# Minibinder design review: gig2-like protein DreN

The binder covers a patch of gig2-like protein DreN, from Otomorpha, where a short helix runs into a loop rich in hydrophobic side chains. Neighboring strands and loops add a mix of polar, charged and nonpolar groups.

Target sequence: MPIQFSGWQTYCDKSKHLKPGQQPKKSHGYIMFHGTHKTNASAIISSGFKPSAGGKLGPGVYCSRDMNKAMSYPLLCAPNDRVVFKLRVRVGKVKRIDSQSMNLQTTWHQHGYDTAWLPATVGLEEDCVWDPKRLTVIGIAHCTDTSTKSSLQSLIMQKGQLQKQDGKNLSQCKVCDQQTLDKHTVEKCWSCKAYICPFMDKHVCHKS

Starting design, a helical minibinder of 76 residues: GLKEKLEKLLKDFEKDIKKAKTDEEALKILEAYMKIYEKMVKEYKKDPEKLHIIKKYLYLMMSAWLKQLEEIEERQ

In silico complex, binder last:
Amino acid sequence: MPIQFSGWQTYCDKSKHLKPGQQPKKSHGYIMFHGTHKTNASAIISSGFKPSAGGKLGPGVYCSRDMNKAMSYPLLCAPNDRVVFKLRVRVGKVKRIDSQSMNLQTTWHQHGYDTAWLPATVGLEEDCVWDPKRLTVIGIAHCTDTSTKSSLQSLIMQKGQLQKQDGKNLSQCKVCDQQTLDKHTVEKCWSCKAYICPFMDKHVCHKS
Amino acid sequence: GLKEKLEKLLKDFEKDIKKAKTDEEALKILEAYMKIYEKMVKEYKKDPEKLHIIKKYLYLMMSAWLKQLEEIEERQ
């Protein structure tokens, strides 16, 4: 059973796993996974993802659709030092990079795409997301170090609480009605098109 | 080349990991092979194509390792 953060959940997130080879639908949110060294995990929760400077698909944040594939990343990480995040990824406009489109292998973003997808037919299947703000950490899918797991879960909860408690600034979120230090990121639910934000307690799709 | 080296490493790992009877033995085998992979990752750190191939074989090795951990757990 996937681990989820307290705070933001949507009923749509529970049903949106990508199968191997599945074409992601434009602007949909999908469950993906990202492995990192435990020493980087708290910074990712606190400050967001830092895009890779380069990889097979160029700069961006690399994700796997399969938790077991995320277990091989980072490349120099011992298993006891690895944390696998469960993410909600808002894919935007997706470019399939296969043998017929390798000319866009590292330039897909400049051609208007938000995510590149490398299917298994041309390498290890992965997705590369240009803008780190499209990724939300929603849980810890794997972490064998119990102390690290507990600390990260607490940090995730604290980040959500601090975001809500810092509502002294001049903004009130039109989706969750909480006052916030920064504007909440507001997006349309990819299933029902209602406006959602990461800090609403729940979202119930009007149409499934 | 690199792919042939990685194929040999994977086959050797698959043979060795089947011999592990405890989680500790399985981890020690993995750590030994991870040191070899560490050297290759450092060698090719600015070559994304070769790093991608290395990542593929690391995934295959990790899959074999996890499978053996499940078999060990089932014996207990």
């Amino acid at each position: 059973m996937p681990i989820q953060f307290s705070g933001w959940q949507t009923y749509c997130d529970k049903s949106k796993h990508l199968k191997p080879g599945q074409q992601p639908k434009k602007s949909h949110g999908y469950i993906m996974f990202h492995g990192t060294h435990k020493t980087n995990a708290s910074a990712i929760i606190s400050s967001g993802f830092k895009p890779s400077a380069g990889g097979k698909l160029g700069p961006g944040v690399y994700c796997s659709r399969d938790m077991n594939k995320a277990m091989s990343y980072p490349l120099l990480c011992a298993p006891n030092d690895r944390v696998v995040f469960k993410l909600r990824v808002r894919v935007g406009k997706v470019k399939r990079i296969d043998s017929q489109s390798m000319n866009l292998q590292t330039t897909w973003h400049q051609h208007g795409y938000d995510t590149a997808w490398l299917p298994a037919t041309v390498g290890l299947e992965e997705d590369c997301v240009w803008d780190p703000k499209r990724l939300t950490v929603i849980g810890i899918a794997h972490c064998t170090d119990t102390s690290t797991k507990s600390s990260l879960q607490s940090l995730i909860m604290q980040k959500g609480q601090l975001q809500k408690q810092d509502g002294k600034n001049l903004s009130q979120c039109k989706v969750c009605d909480q006052q916030t230090l920064d504007k909440h990121t507001v997006e349309k639910c990819w299933s029902c098109k209602a406006y959602i934000c990461p800090f609403m307690d729940k979202h119930v799709c009007h149409k499934s | 080349g690199l792919k042939e080296k990685l194929e040999k490493l994977l086959k050797d790992f698959e043979k060795d990991i089947k011999k592990a009877k405890t989680d500790e033995e399985a981890l020690k085998i993995l750590e030994a092979y991870m040191k070899i992979y560490e050297k290759m990752v450092k060698e090719y750190k600015k070559d994304p194509e070769k790093l991608h191939i290395i990542k593929k074989y690391l995934y295959l090795m990790m899959s074999a390792w996890l499978k053996q951990l499940e078999e060990i757990e089932e014996r207990q």

All structures and effects on binding here come from a structure prediction model, so they are presumably sensible estimates, but none has been measured. Each step makes one or more swaps in the working design, the best variant up to that point, and is judged against it.

## 1. E49Q+W65M

E49Q+W65M is predicted to bind more weakly than the starting design. The swaps remove a charge from a binder loop and a large aromatic ring from helix 3. Neither the start nor the variant can be placed reliably on the target, so contacts offer no explanation.

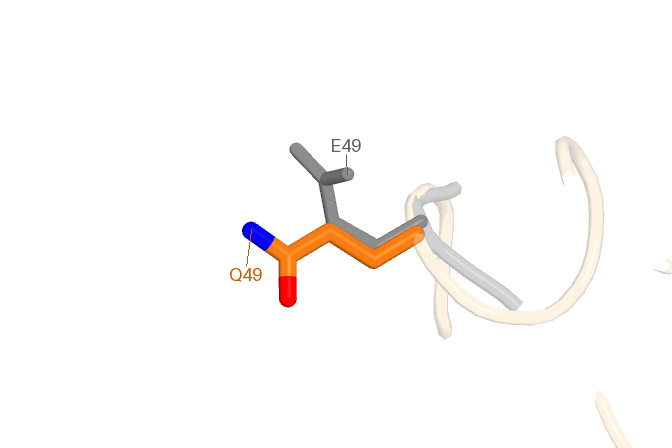
E49Q, with no target residue near enough to draw; close-ups show the old side chain in gray, the new in orange and target residues in blue. These views use one predicted model apiece and draw its polar contacts as dashes; the description keeps to bonds found in a majority of the models.

## 2. H52F

H52F, on helix 3, is computed to be unfavorable. A polar ring becomes a hydrophobic one, but the binder's placement stays uncertain and the cause cannot be traced.

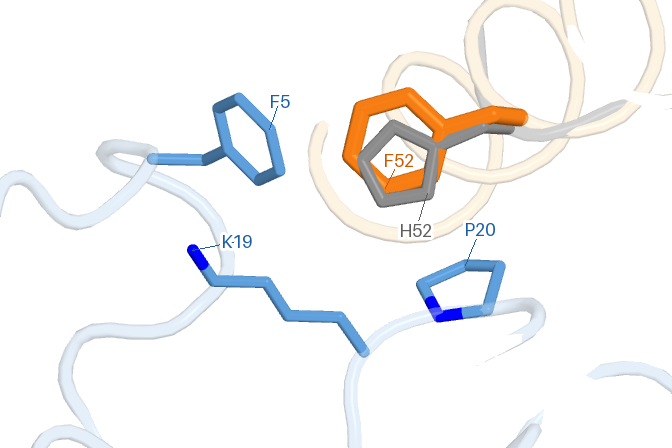
H52F near target F5, K19 and P20, with the old binder overlaid on the new pose.

## 3. L66F

With L66F, the design is expected to be a weaker binder. This helix 3 position stays hydrophobic while growing bulkier, and there is again no dependable interface to interpret.

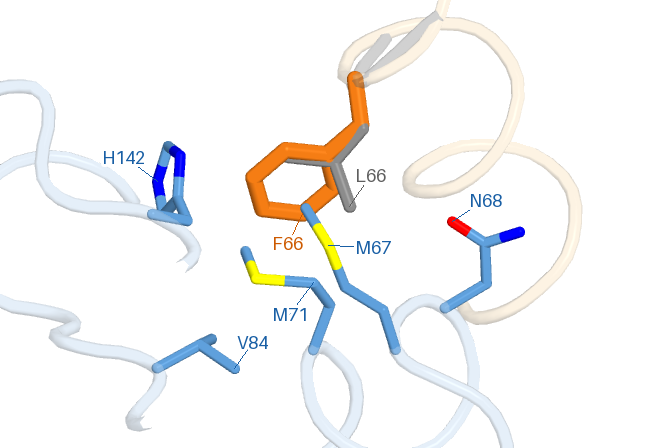
L66F among target M67, N68, M71, V84 and H142.

## 4. K55M

K55M is predicted to weaken binding. Replacing a positive charge on helix 3 with a flexible nonpolar chain leaves the docking unresolved, and the start remains the working design.

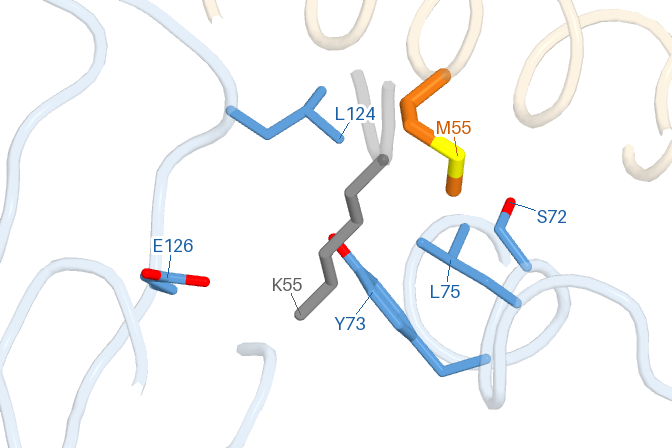
K55M beside target S72, Y73, L75, L124 and E126.

## 5. M34Y

M34Y, on helix 2, is expected to give a stronger binder and is carried forward. The complex now has a well-defined arrangement. The tyrosine rests against target P79 and hydrogen-bonds to target R82 and the backbone of S72 and L75. A ring tipped with a hydroxyl probably suits this spot because it can both cover the proline and reach polar groups, which methionine does poorly.

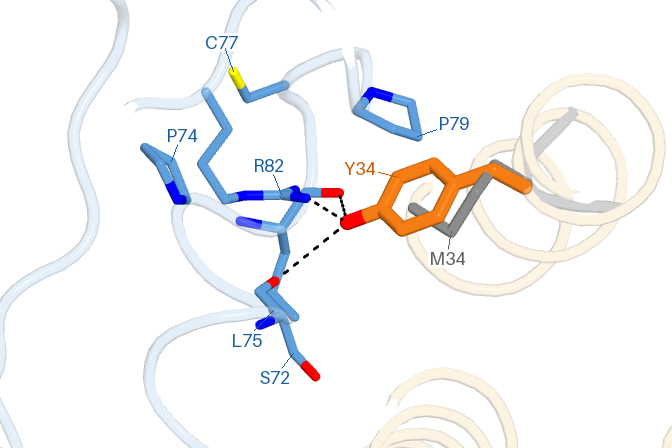
M34Y with target S72, L75, P79 and R82, the old binder overlaid on the new pose.

## 6. E38R+Y59W

The pair E38R+Y59W is computed to be unfavorable and is dropped. On helix 2, R38 keeps the glutamate's contact with target L76 and adds a hydrogen bond to its backbone. On helix 3, Y59 hydrogen-bonds to target D66 and lies against D66, N68, K69, V122 and G123, whereas W59 touches only K69 and L124. Binder W65 also loses contact with target M71. These losses plausibly outweigh the new bond, though neither swap is tested alone.

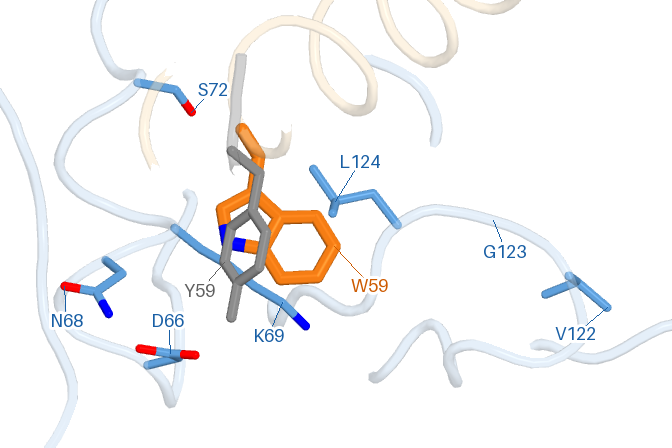
Y59W among target D66, N68, K69, V122 and L124.

## 7. V41Y+K56Y

V41Y+K56Y is predicted to bind far more weakly. In the working design, V41 on helix 2 nestles against target L75 and L76, while K56 on helix 3 only grazes target L124. The variant has no reliable placement. Tyrosine may be too large for the valine's space, but either swap could be responsible.

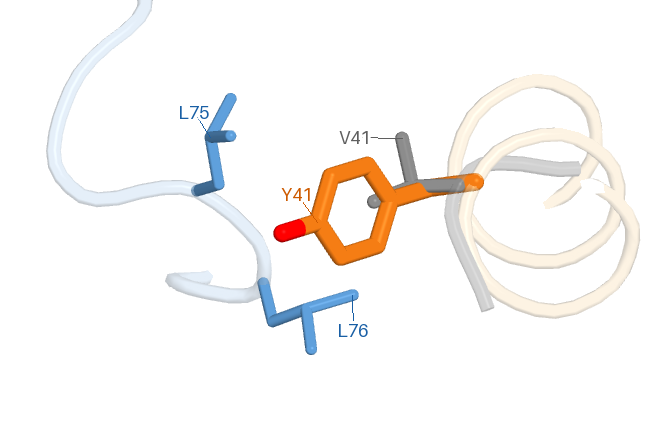
V41Y next to target L75 and L76.

## 8. Y34Q

Y34Q is computed to be strongly unfavorable. Without the tyrosine's contacts to target S72, L75, P79 and R82, the binder no longer settles into a clear position. Glutamine can also form hydrogen bonds, so this single swap suggests that polarity is not enough and that the ring's surface and reach matter.

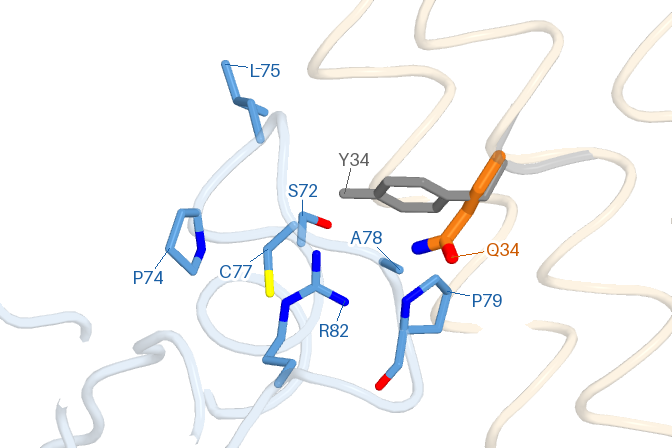
Y34Q overlaid on the earlier pose, with target S72, L75, P79 and R82.

## 9. Y59R+W65L

With Y59R+W65L, the design is expected to be a much weaker binder, and its docking becomes uncertain. The swaps remove the tyrosine that bonds to target D66 and the tryptophan that spans target M71, H142 and T144. Arginine might pair with D66 but would also sit near the target's positive K69, and leucine covers less surface than tryptophan. Their effects cannot be separated here.

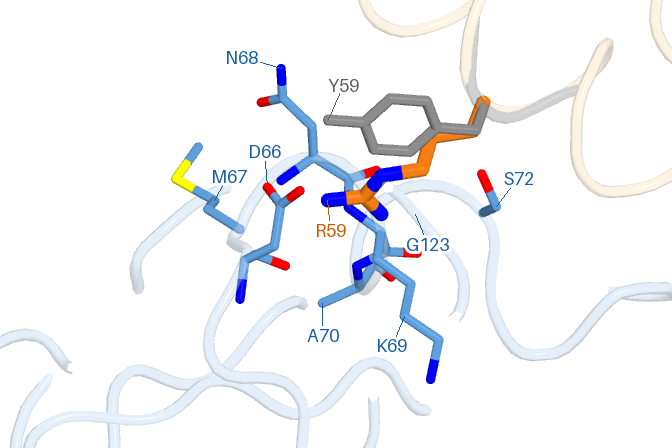
Y59R overlaid on the earlier pose, with target D66, N68 and K69.

## 10. K28A+L30A

K28A+L30A is predicted to bind more tightly, and both helix 2 swaps join the working design. Position 28 makes no lasting target contact before or after, and A30 touches target P79 as the leucine does.

The neighbors shift. Binder L27 moves from target T144 to P79, and binder E31 gains a hydrogen bond to the backbone of target N80. Binder Y34 gains contact with target L76 while giving up its bonds to R82 and the L75 backbone. A smaller residue at 30 may let the helix settle differently around the proline, and alanine's preference for helices could help at either position.

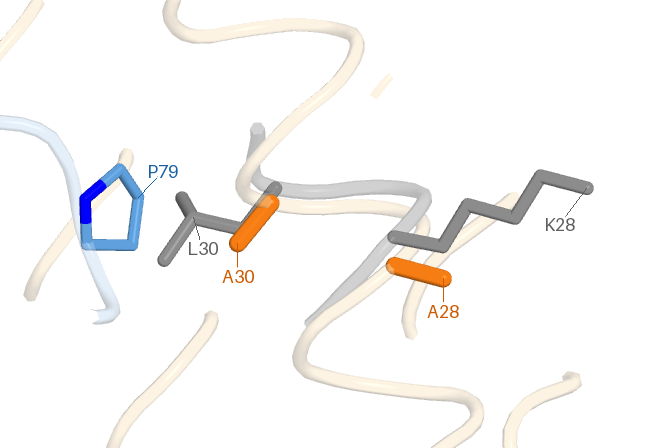
K28A+L30A with target P79.

## 11. E31I+Y34S

E31I+Y34S is computed to be highly unfavorable, leaving no trustworthy pose. In the working design, E31 touches target P79 and bonds to the N80 backbone, while Y34 lies along target L76, C77, A78 and P79 and bonds to the C77 backbone. Isoleucine's side chain cannot hydrogen-bond, and serine is too short to cover that stretch. The result agrees with step 8, although E31I may contribute.

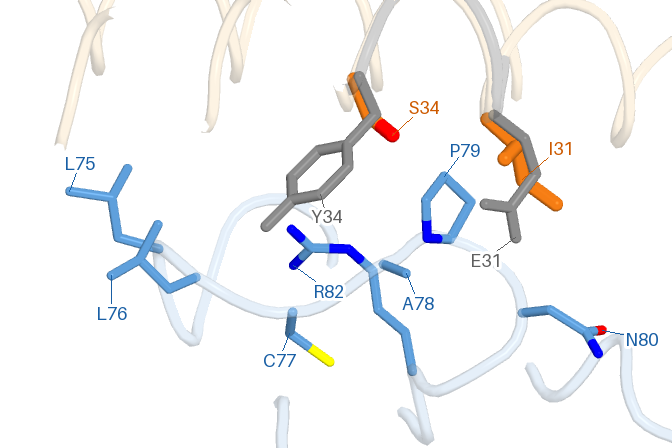
E31I+Y34S overlaid on the earlier pose, with target L76, C77, A78, P79 and N80.

## 12. E31M+Y59W

The E31M+Y59W variant is expected to be a far weaker binder, and it cannot be placed with confidence. It removes the carboxylate that bonds to target N80 and the hydroxyl that bonds to target D66. Losing polar anchors on both helices is a plausible cause, with each swap's share unknown.

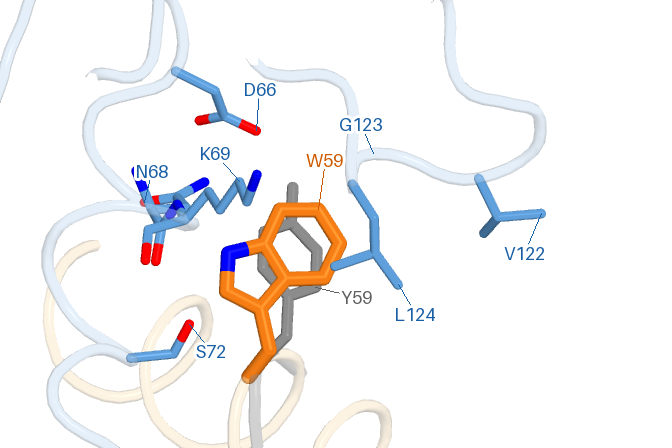
Y59W overlaid on the earlier pose, with target D66, N68, K69 and L124.

## 13. K45L+K55E

K45L+K55E is computed to be favorable and is kept. On helix 2, K45 has no persistent target contact, while L45 just brushes target L76. On helix 3, E55 retains the lysine's contact with target L75 and adds a hydrogen bond to Y73. Elsewhere, binder L27 regains target T144, binder Y34 regains its bond to the target L75 backbone, and binder K42 meets target L76, while binder V41 leaves target L75.

Glutamate can accept a hydrogen bond from a tyrosine hydroxyl, which lysine cannot and the methionine of step 4 does poorly. That may explain part of the gain, but K55E is not tested alone.

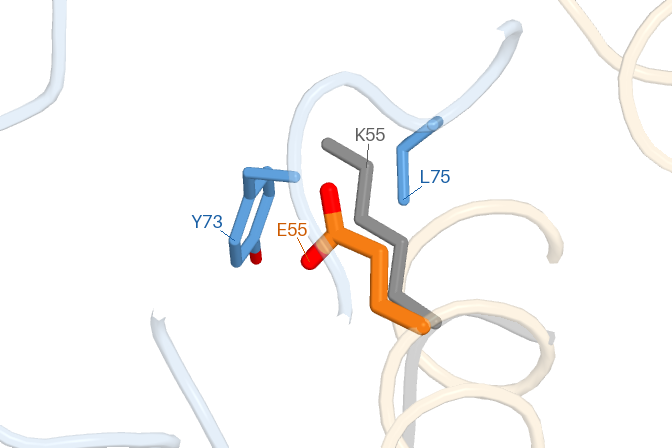
K55E beside target Y73 and L75.

## 14. A28R

A28R is predicted to leave binding about the same, so the alanine stays. Neither side chain engages the target steadily, as expected of a position outside the interface. The bond from binder Y34 to the target L75 backbone disappears without evident cost.

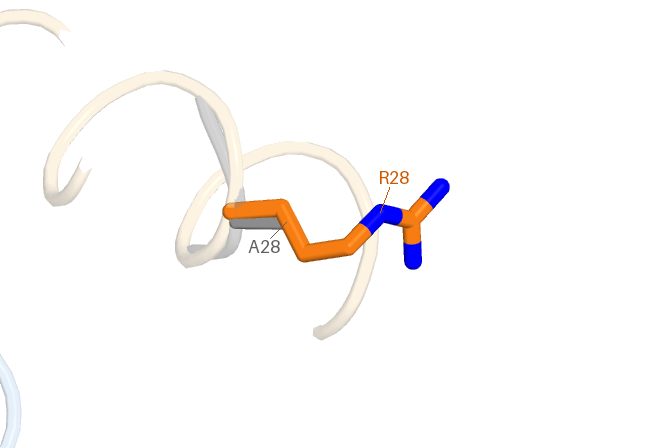
A28R, with no target residue close enough to show.

## 15. A30K+L58E

A30K+L58E is predicted to bind much more weakly, and the pose becomes unreliable. In the working design, A30 touches target P79, and L58 on helix 3 sits against target S72 and L75. Both swaps put charge into largely nonpolar contacts, where shedding water is probably costly.

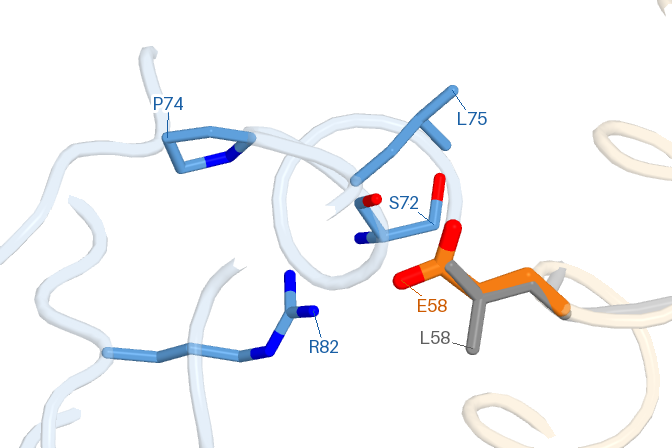
L58E overlaid on the earlier pose, with target S72, P74, L75 and R82.

## 16. E43P

E43P is expected to make a stronger binder and is adopted. Neither residue holds a contact with the target. Binder L45 now rests against target L76 as binder V41 leaves it, and binder Y34 loses its bond to the target L75 backbone. Proline usually disrupts helices and might reshape the end of helix 2, but the contacts do not clearly explain the gain.

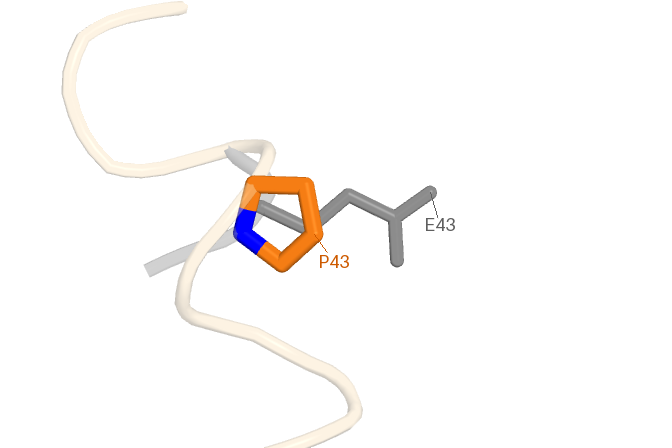
E43P, with no target residue within drawing range.

## The final design and what the target favors

The best design of the series carries K28A+L30A+M34Y+E43P+K45L+K55E. It is predicted to bind far more tightly than the start, with a confidently modelled interface.

Final sequence: GLKEKLEKLLKDFEKDIKKAKTDEEALAIAEAYYKIYEKMVKPYLKDPEKLHIIEKYLYLMMSAWLKQLEEIEERQ

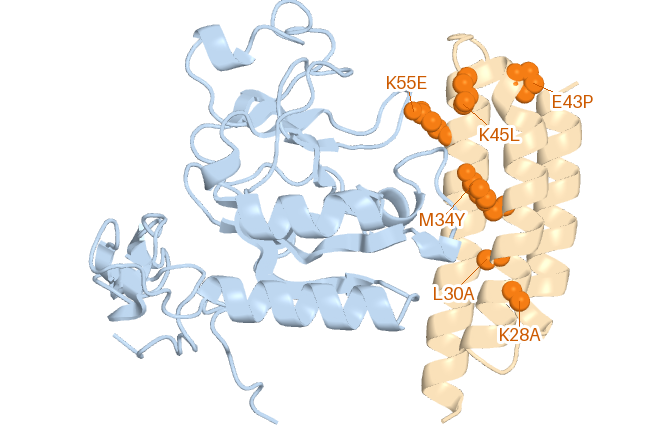
The whole final complex, with the target in pale blue, the binder in pale orange and side chains that differ from the start as orange spheres.

On helix 2, the predictions most clearly favor tyrosine at 34, covering target L76 through P79 and bonding to the loop's backbone. Methionine and glutamine both fare worse in single swaps. Around target P79, the favored arrangement has leucine at binder position 27, a small nonpolar residue at 30 and a hydrogen-bond acceptor at 31 for the target N80 backbone. Farther along, binder L45 covers target L76. Proline at 43 seems to help indirectly, and position 28 accepts alanine or arginine.

On helix 3, binder L58, M62, W65 and L66 form a hydrophobic face over target M67, M71, S72 and L75, with W65 extending to target P79, H142 and T144. Beside that face, binder E55, Y59 and S63 hydrogen-bond to target Y73, D66 and N68 respectively, and binder H52 touches target V122. Support for these positions is less direct, coming mostly from paired swaps or modelled contacts alone.

Above all, the predictions argue against losing the ring at 34. From paired swaps, they also caution against charge at 30 and 58, nonpolar residues at 31, tyrosines at 41 and 56, tryptophan or arginine at 59, and a smaller side chain at 65.